# Tuning a minibinder against an OmpH family protein

The starting design is a 66-residue minibinder that lays its first helix along a helical face of an OmpH family outer membrane protein from Paracoccaceae.

Target sequence: MLRAYFSLLLAALSFAFVPAQAQDVGSTSGQSILTIDQDRLFQETGLGARSAASIEAEVQVLAAENARIEAELIEREQDLTIQRSTLPPDEFRALADAFDVDVQRIRIAQDEKARELNRLREVSRQEFFSDVADIIYGIVRERGALVVLDRRDVFLSADSVDITDEAIARVNEAAGAE

Starting binder: SFEAPSRRLYALEVFFRAWWENDLDLDDPEDVEELRRLFMEEMREEFPDVPDEELEKDFEFFRSQF

A model of the two together, with the target as the first chain:
Amino acid sequence: MLRAYFSLLLAALSFAFVPAQAQDVGSTSGQSILTIDQDRLFQETGLGARSAASIEAEVQVLAAENARIEAELIEREQDLTIQRSTLPPDEFRALADAFDVDVQRIRIAQDEKARELNRLREVSRQEFFSDVADIIYGIVRERGALVVLDRRDVFLSADSVDITDEAIARVNEAAGAE
Amino acid sequence: SFEAPSRRLYALEVFFRAWWENDLDLDDPEDVEELRRLFMEEMREEFPDVPDEELEKDFEFFRSQF
């Protein structure tokens, strides 16, 4: 009974030191605001590069399709130019008008495909930042910070608040160093 | 960002429309310059952020096909 009482008193003193130690760690230097370069994080990580590569393949496919369409439309225009010299004016005008309508329809369709790829690129970027959010939160917690700002939104900042290089390293380590 | 592939297709549409609507003769240098003027006017209006140099390249490309 008496030994248990003295042991509890010593444990109480240990708790007093532990909270003070934890408070000192949690009050690590006044870096309440951090900065990150989001573009560098996306571009310089293996995960970001993989996210971009899938969309880039589809961009290349669309570019090749547009080149084929352009070549076909040029050939049709050349054929119309030859026919102009041999057709009645009204008949040529009807063919030229129909061709112009076809070109306009094709252009609108290809514009829609390009807009969809740009949307998918934006979505892929947003998914990347969602996927790495916990890593960024880990850095914020370790530094005792409250907020992270995109570097582009900051007029002036000290290099010491910039977590970009650390974030890149951690993202690459977590993803298997890609 | 990804370039809109439709500038080349719009340029093709403008080139052909300006050519046949104005009954221009591409063997006549004066008519070629009138076609260039009409083409550049419409392309600048649709693509105000594209440098003139790039629009001129589009014109020269289509001009070379005919």
């Amino acid at each position: 009974m008496l030994r248990a009482y003295f042991s509890l008193l010593l444990a109480a003193l240990s708790f007093a030191f532990v909270p003070a130690q934890a408070q000192d760690v949690g009050s690590t230097s006044g870096q309440s605001i951090l900065t990150i370069d989001q573009d560098r994080l996306f571009q310089e990580t293996g995960l970001g590069a993989r996210s971009a590569a899938s969309i880039e393949a589809e961009v290349q496919v669309l570019a090749a399709e547009n080149a084929r369409i352009e070549a076909e439309l040029i050939e049709r225009e050349q054929d119309l130019t030859i026919q102009r010299s041999t057709l009645p004016p009204d008949e040529f005008r009807a063919l030229a008008d129909a061709f112009d309508v076809d070109v306009q329809r094709i252009r609108i369709a290809q514009d829609e495909k390009a807009r969809e790829l740009n949307r998918l690129r934006e979505v892929s970027r947003q998914e990347f930042f969602s996927d790495v959010a916990d890593i960024i939160y880990g850095i914020v917690r370790e530094r005792g910070a409250l907020v992270v700002l995109d570097r582009r939104d900051v007029f002036l900042s000290a290099d010491s608040v910039d977590i970009t290089d650390e974030a890149i390293a951690r993202v690459n380590e977590a993803a298997g160093a890609e | 960002s990804f370039e809109a592939p439709s500038r080349r297709l719009y340029a093709l549409e403008v080139f052909f429309r300006a050519w046949w609507e104005n009954d221009l003769d591409l063997d006549d240098p004066e008519d070629v310059e009138e076609l260039r003027r009409l083409f550049m006017e419409e392309m600048r209006e649709e693509f105000p952020d594209v440098p003139d140099e790039e629009l001129e390249k589009d014109f020269e490309f289509f001009r070379s096909q005919f």

The binder's F2, L9, L12, F16, W19 and W20 form a hydrophobic stripe, flanked by salt bridges from R8, E13 and D23. Its third helix and tail rest near the target's I74 and Q78. All structures and binding effects here come from computation, not experiment.

Each design makes substitutions in the template, the best binder so far.

## 1. E13->D

The binder's E13 touches the target's V103 and pairs with R107, but sits near the like-charged D100. What does a shorter acid do?

The predicted effect is neutral. D13 loses the salt bridge and stays near D100, which suggests the bridge is dispensable.

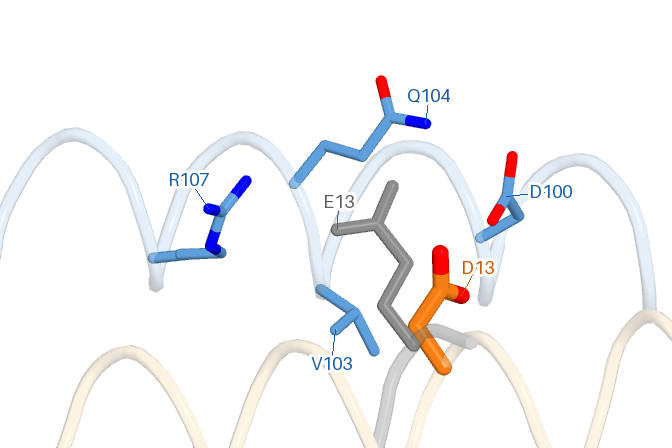
E13->D near D100, V103 and R107, with the old side chain gray, the new one orange and target residues blue. Here and below, any dashes link polar atoms that lie close in one sampled model; some don't hold up in repeat predictions, and the text doesn't count them.

## 2. L9->Y + E13->Q

L9 lies against the target's E70, R107 and Q110. What if it becomes aromatic while E13, beside D100, loses its charge?

The score hardly moves. Y9 hydrogen-bonds to the target's N66 and reaches I69, L73 and I106, while Q13 bonds to D100's backbone. These gains may merely offset the lost R107 bridge.

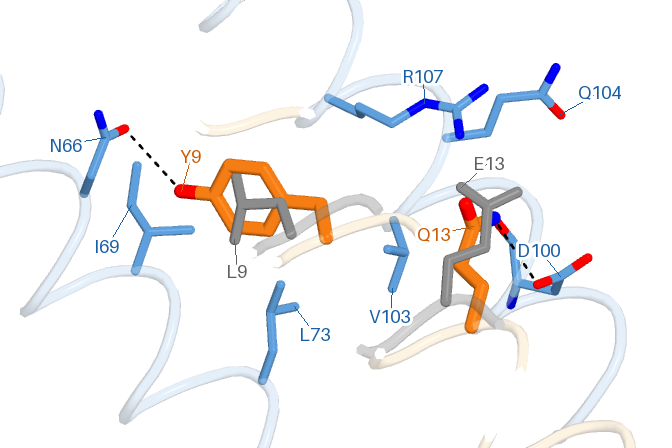
L9->Y + E13->Q near the target's N66, L73, D100 and R107.

## 3. S6->T + L9->E + R17->N

S6 hydrogen-bonds to the target's D111, L9 rests on R107, and R17 grazes D100. How does this trio fare?

It is inferior by the score, and no reliable pose emerges. Burying an acid at position 9 could be costly, but that substitution is not isolated.

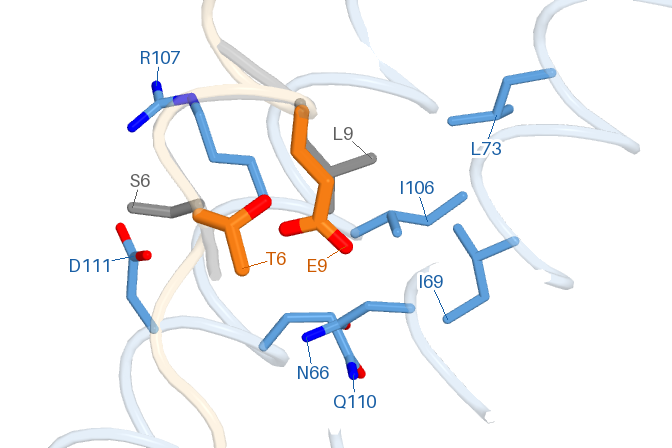
S6->T and L9->E, overlaid on the earlier pose, near the target's R107, Q110 and D111.

## 4. Y10->M

Y10 leans on the target's R107. What happens with a flexible methionine there?

The predicted effect is positive, and this becomes the template. M10 touches the same residue, so contacts do not explain the gain. It may fit the arginine's aliphatic stem more easily.

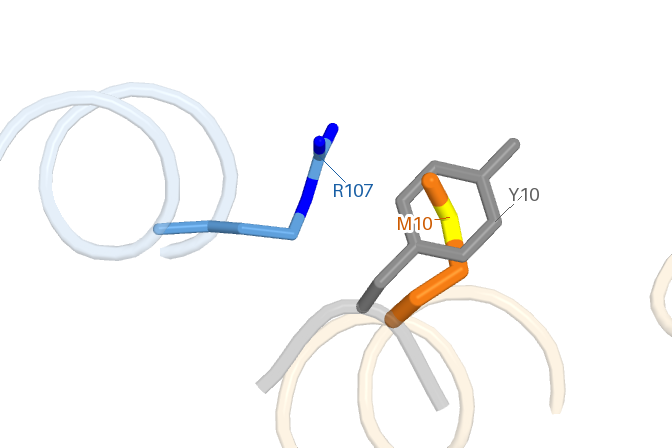
Y10->M beside the target's R107.

## 5. R8->Y

R8 forms a salt bridge with the target's E70. Can a ring take its place?

This design is far inferior by the score and cannot be placed confidently. This template may depend on that charge pair to hold its position.

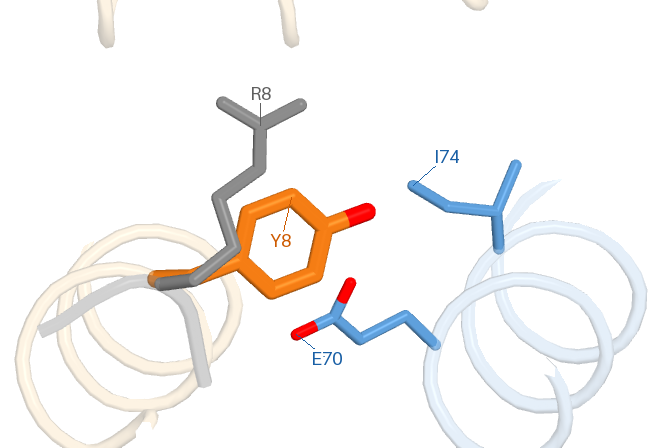
R8->Y near the target's E70 and I74.

## 6. L9->Q + F62->Y

The binder's L9 touches the target's R107, and its F62 touches I74. What comes of adding polar groups to both?

The predicted effect is strongly negative. Q9 hydrogen-bonds to the target's N66 and Y62 to E70, while the binder's R8 and L12 lose packing. The new bonds may not repay the cost of stripping water from polar groups.

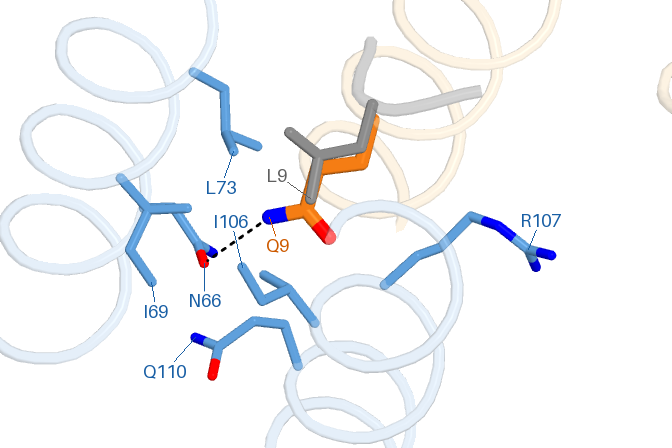
L9->Q near the target's N66, R107 and Q110.

## 7. E13->L

E13 still touches the target's V103 and pairs with R107. How does a hydrophobic residue compare?

Leucine is superior by the score and joins the template. L13 nestles against the target's F99, D100, V103 and Q104, and the binder's S6 gains a hydrogen bond to R107. Since aspartate changed little, nonpolar packing is the likely benefit.

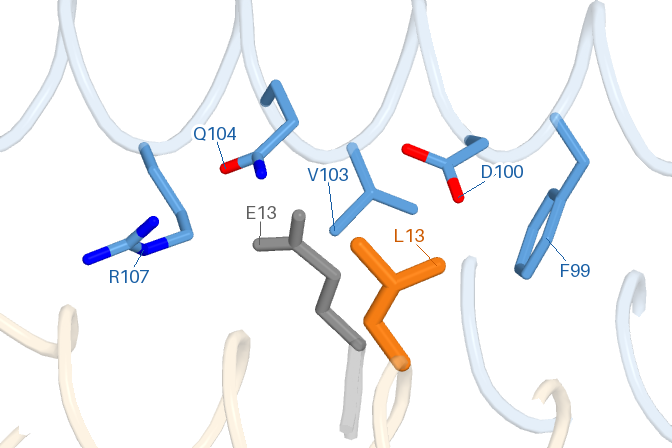
E13->L among the target's F99, D100, V103 and Q104.

## 8. F2->L + P5->F

F2 covers the target's V59, L62, A63 and A114, while P5 touches N66 and Q110. What if one shrinks and the other grows?

Together they have a positive predicted effect and are carried forward. L2 gives up A114, F5 adds I69, and the binder's R17 pairs with the target's D97. The ring may fill space that proline left empty, though neither substitution is tested alone.

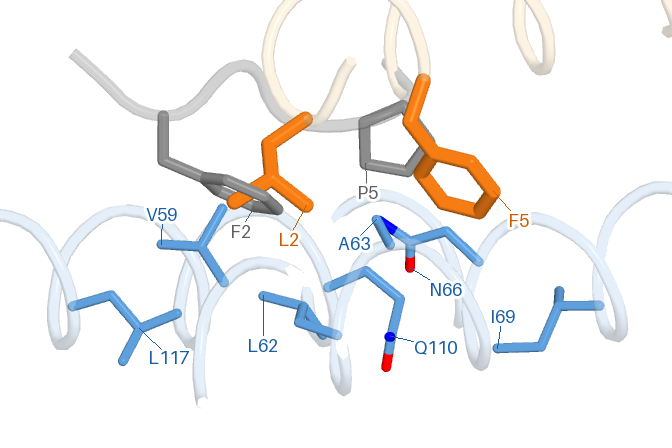
F2->L + P5->F, with the old binder overlaid on the new pose, near the target's V59, L62, N66 and I69.

## 9. S6->N

S6 hydrogen-bonds to the target's R107 and D111. Does an amide change anything?

By the score, very little, so serine stays. N6 bonds to R107 but not D111, suggesting that either small polar residue can serve.

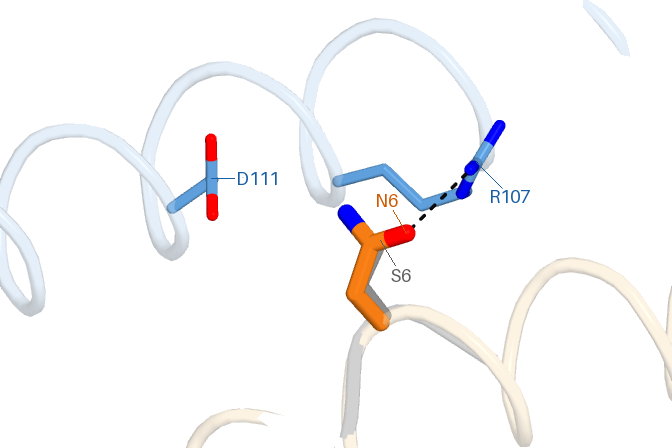
S6->N beside the target's R107 and D111.

## 10. Q65->N

Q65 touches the target's I74 and makes a backbone hydrogen bond with Q78. Does its length matter?

The predicted effect is negligible, and the template stands. N65 keeps the bond and leaves I74, a contact that apparently contributes little.

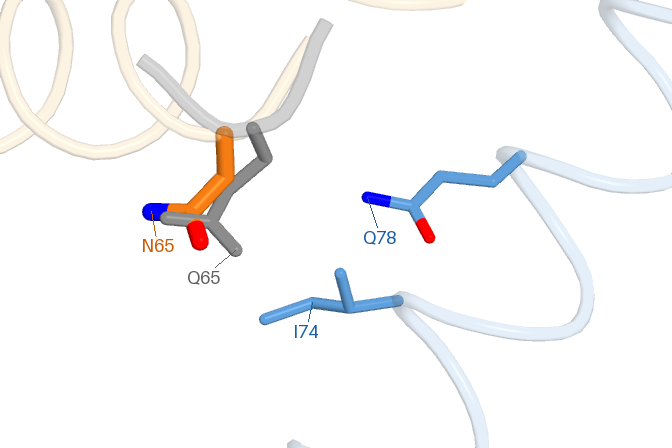
Q65->N near the target's I74 and Q78.

## 11. L9->I

L9 now sits against the target's L73, V103 and R107. What does moving its branch point do?

The two designs are level by the score, and leucine remains. I9 trades V103 for E70, probably preserving enough hydrophobic cover.

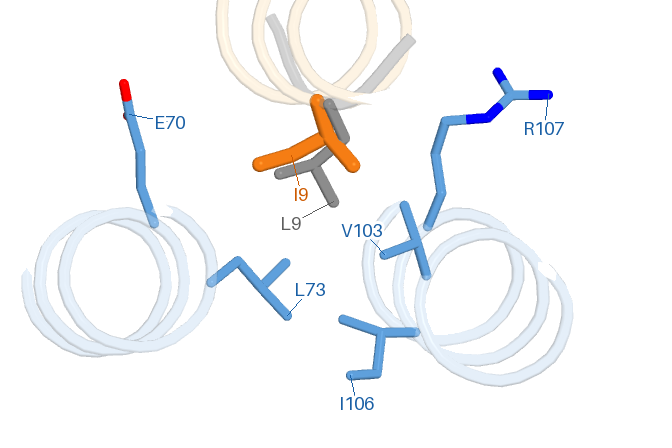
L9->I among the target's E70, L73, V103 and R107.

## 12. F5->P + L13->D + W20->E

F5 touches the target's I69, L13 covers V103, and W20 spans R84, F92, R93 and A96. How do a proline and two acids perform?

The predicted effect is sharply negative, with no trustworthy pose. Removing hydrophobic bulk at both ends and the middle of the helix probably undermines the whole stripe.

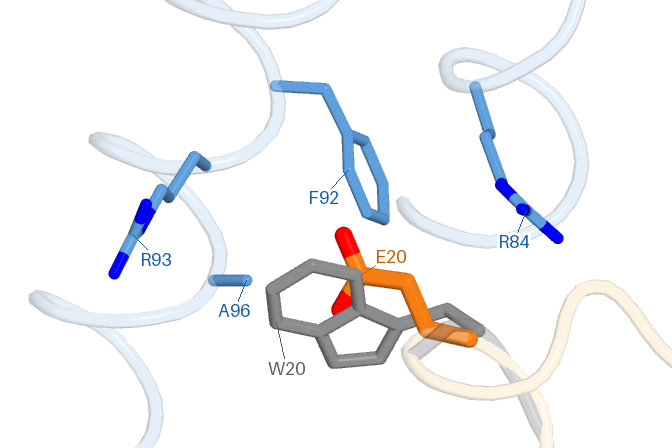
W20->E, overlaid on the earlier pose, near the target's R84, F92, R93 and A96.

## 13. L9->Y + L12->A + F66->H

L9 touches the target's L73 and V103, L12 meets L73, I74, E77 and F99, and the binder's F66 rests on E77, Q78 and T81. What follows from changing all three?

The result is much inferior by the score, and its placement is uncertain. Y9 was tolerated in design 2, so suspicion falls on a cavity left by A12 or on H66, without proof.

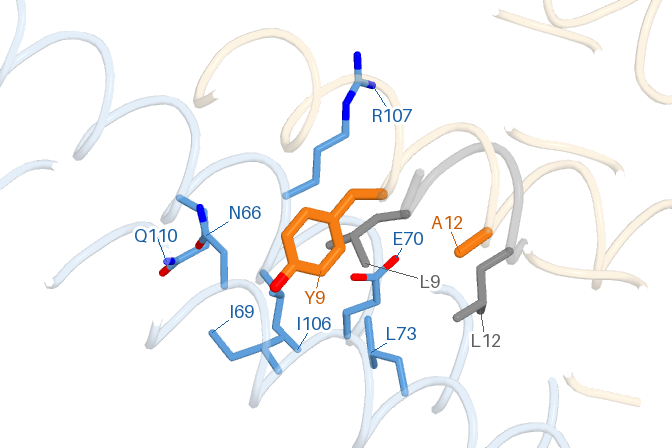
L9->Y and L12->A near the target's I69, L73 and R107.

## 14. F66->Y

The binder's F66 lies on the target's E77, Q78 and T81. What does one hydroxyl do?

The predicted effect is about nil, so phenylalanine stays. Y66 hydrogen-bonds to E77 but packs only against T81, perhaps an even trade.

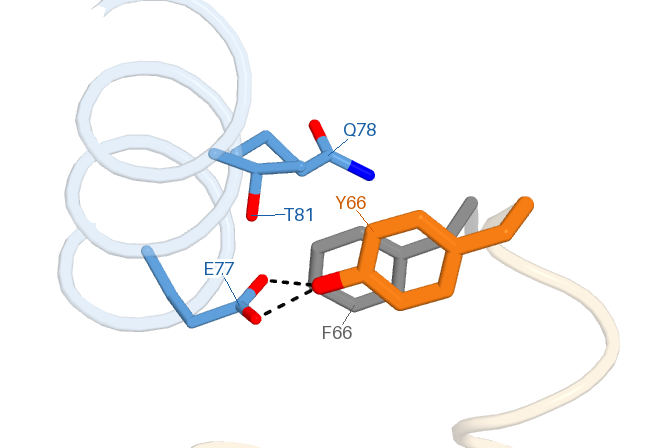
F66->Y beside the target's E77, Q78 and T81.

## 15. L2->F + R8->Y + Q65->N

L2 touches the target's V59, L62 and A63, R8 pairs with E70, and Q65 meets I74 and Q78. How do these substitutions behave together?

The combination is superior by the score and becomes the template. F2 extends to the target's A114 and L117, Y8 rests on E70, and N65 only brushes the surface.

R8->Y alone was very damaging in design 5. The hydrophobic contacts added since may make its salt bridge unnecessary, but no single substitution can be credited.

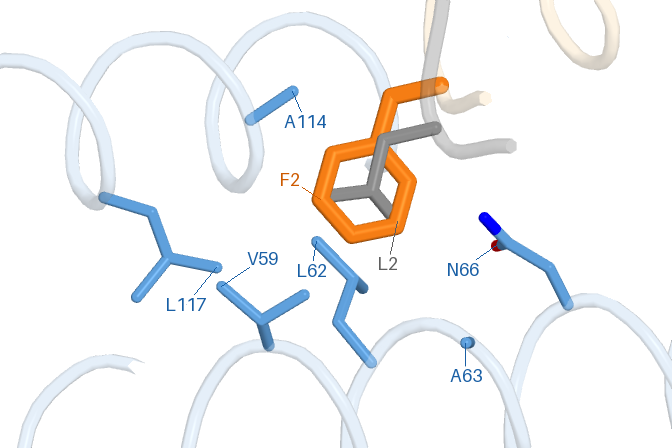
L2->F among the target's V59, L62, A114 and L117.

## 16. R17->K + W19->F

R17 now pairs with the target's D100. W19 touches T81, R84 and F92, with a backbone hydrogen bond to R84. Are chemically similar residues interchangeable here?

The predicted effect is strongly negative. K17 loses the bridge, and F19 keeps only its packing on R84. Both are smaller than their predecessors, so reduced reach could be responsible at either site.

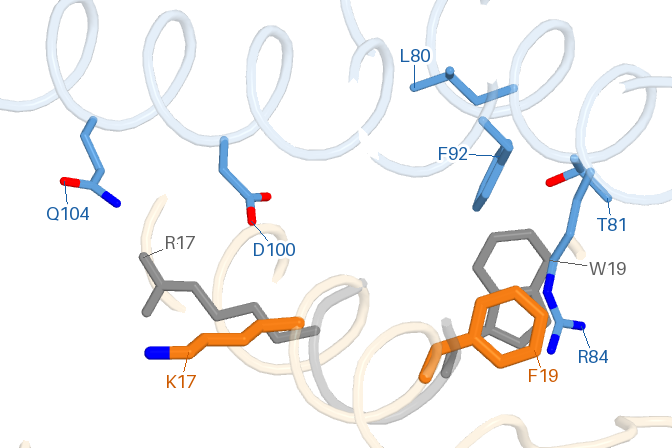
R17->K + W19->F near the target's T81, R84, F92 and D100.

## 17. F66->Y

In this template, the binder's F66 touches the target's E77 and makes a backbone hydrogen bond with T81. Does tyrosine act differently here?

Again the score is essentially unchanged, and the template is kept. Y66 bonds to E77, but the binder's L12 loses the target's L73 and E77, possibly cancelling any benefit.

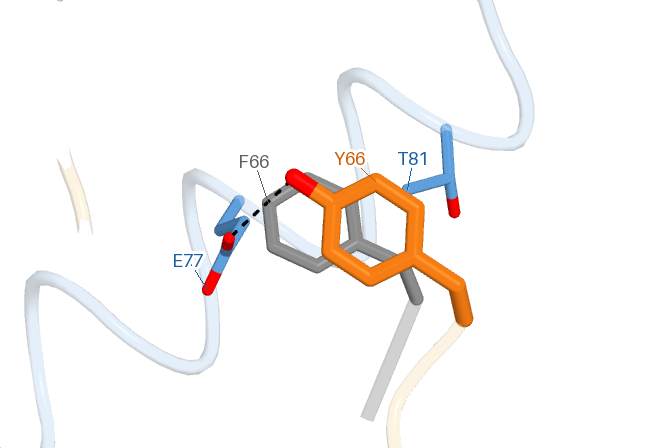
F66->Y beside the target's E77 and T81.

## 18. F16->R

F16 sits among the target's L80, A96 and F99, with acidic residues nearby. What does a positive charge do?

Arginine is far inferior by the score. R16 pairs with the target's D100 but leaves L80 and A96, while the binder's R17 loses its own bridge to D100. A hydrophobic anchor seems to be sacrificed for no net charge pairing.

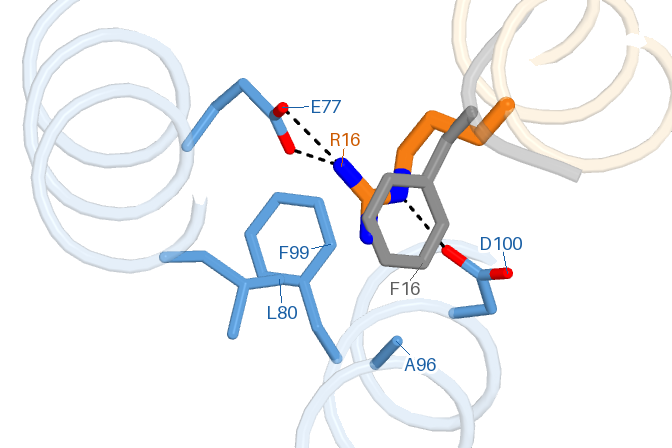
F16->R among the target's L80, A96, F99 and D100.

## What this target wants

The best binder overall is design 15, which differs from the start by P5->F + R8->Y + Y10->M + E13->L + Q65->N. It is far superior by the score, and its interface is predicted with confidence.

Final binder: SFEAFSRYLMALLVFFRAWWENDLDLDDPEDVEELRRLFMEEMREEFPDVPDEELEKDFEFFRSNF

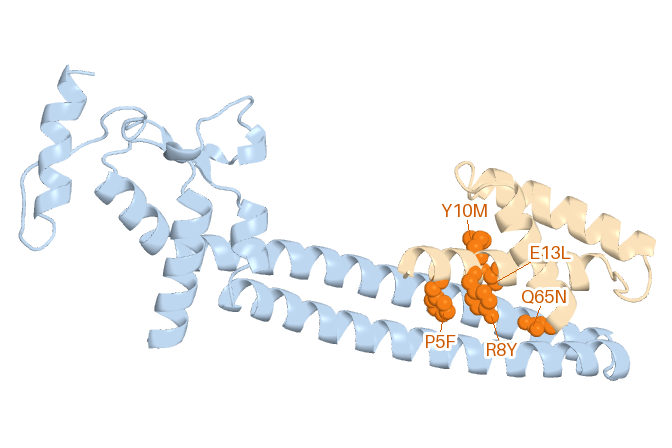
The final complex, with the target pale blue, the binder pale orange and side chains that differ from the start as orange spheres.

The predictions favor a long hydrophobic stripe on the binder's first helix. At one end, F2 covers the target's V59, L62 and L117, and F5 reaches I69. In the middle, aliphatic residues at binder positions 9, 12 and 13 surround the target's V103, with M10 against R107. At the far end, the large rings of F16, W19 and W20 cover the target's L80, F92, A96 and F99.

Polar contacts line the edges: the binder's S6 with the target's R107 and D111, R17 with D100, and D23 with R84. Binder positions 6, 65 and 66 tolerate conservative changes, while tyrosine at position 8 depends on the surrounding design.

The predictions disfavor a charge at position 16 and combinations that shrink the central or tryptophan anchors or make the stripe more polar. Above all, they argue against giving up hydrophobic packing just to gain a hydrogen bond or salt bridge.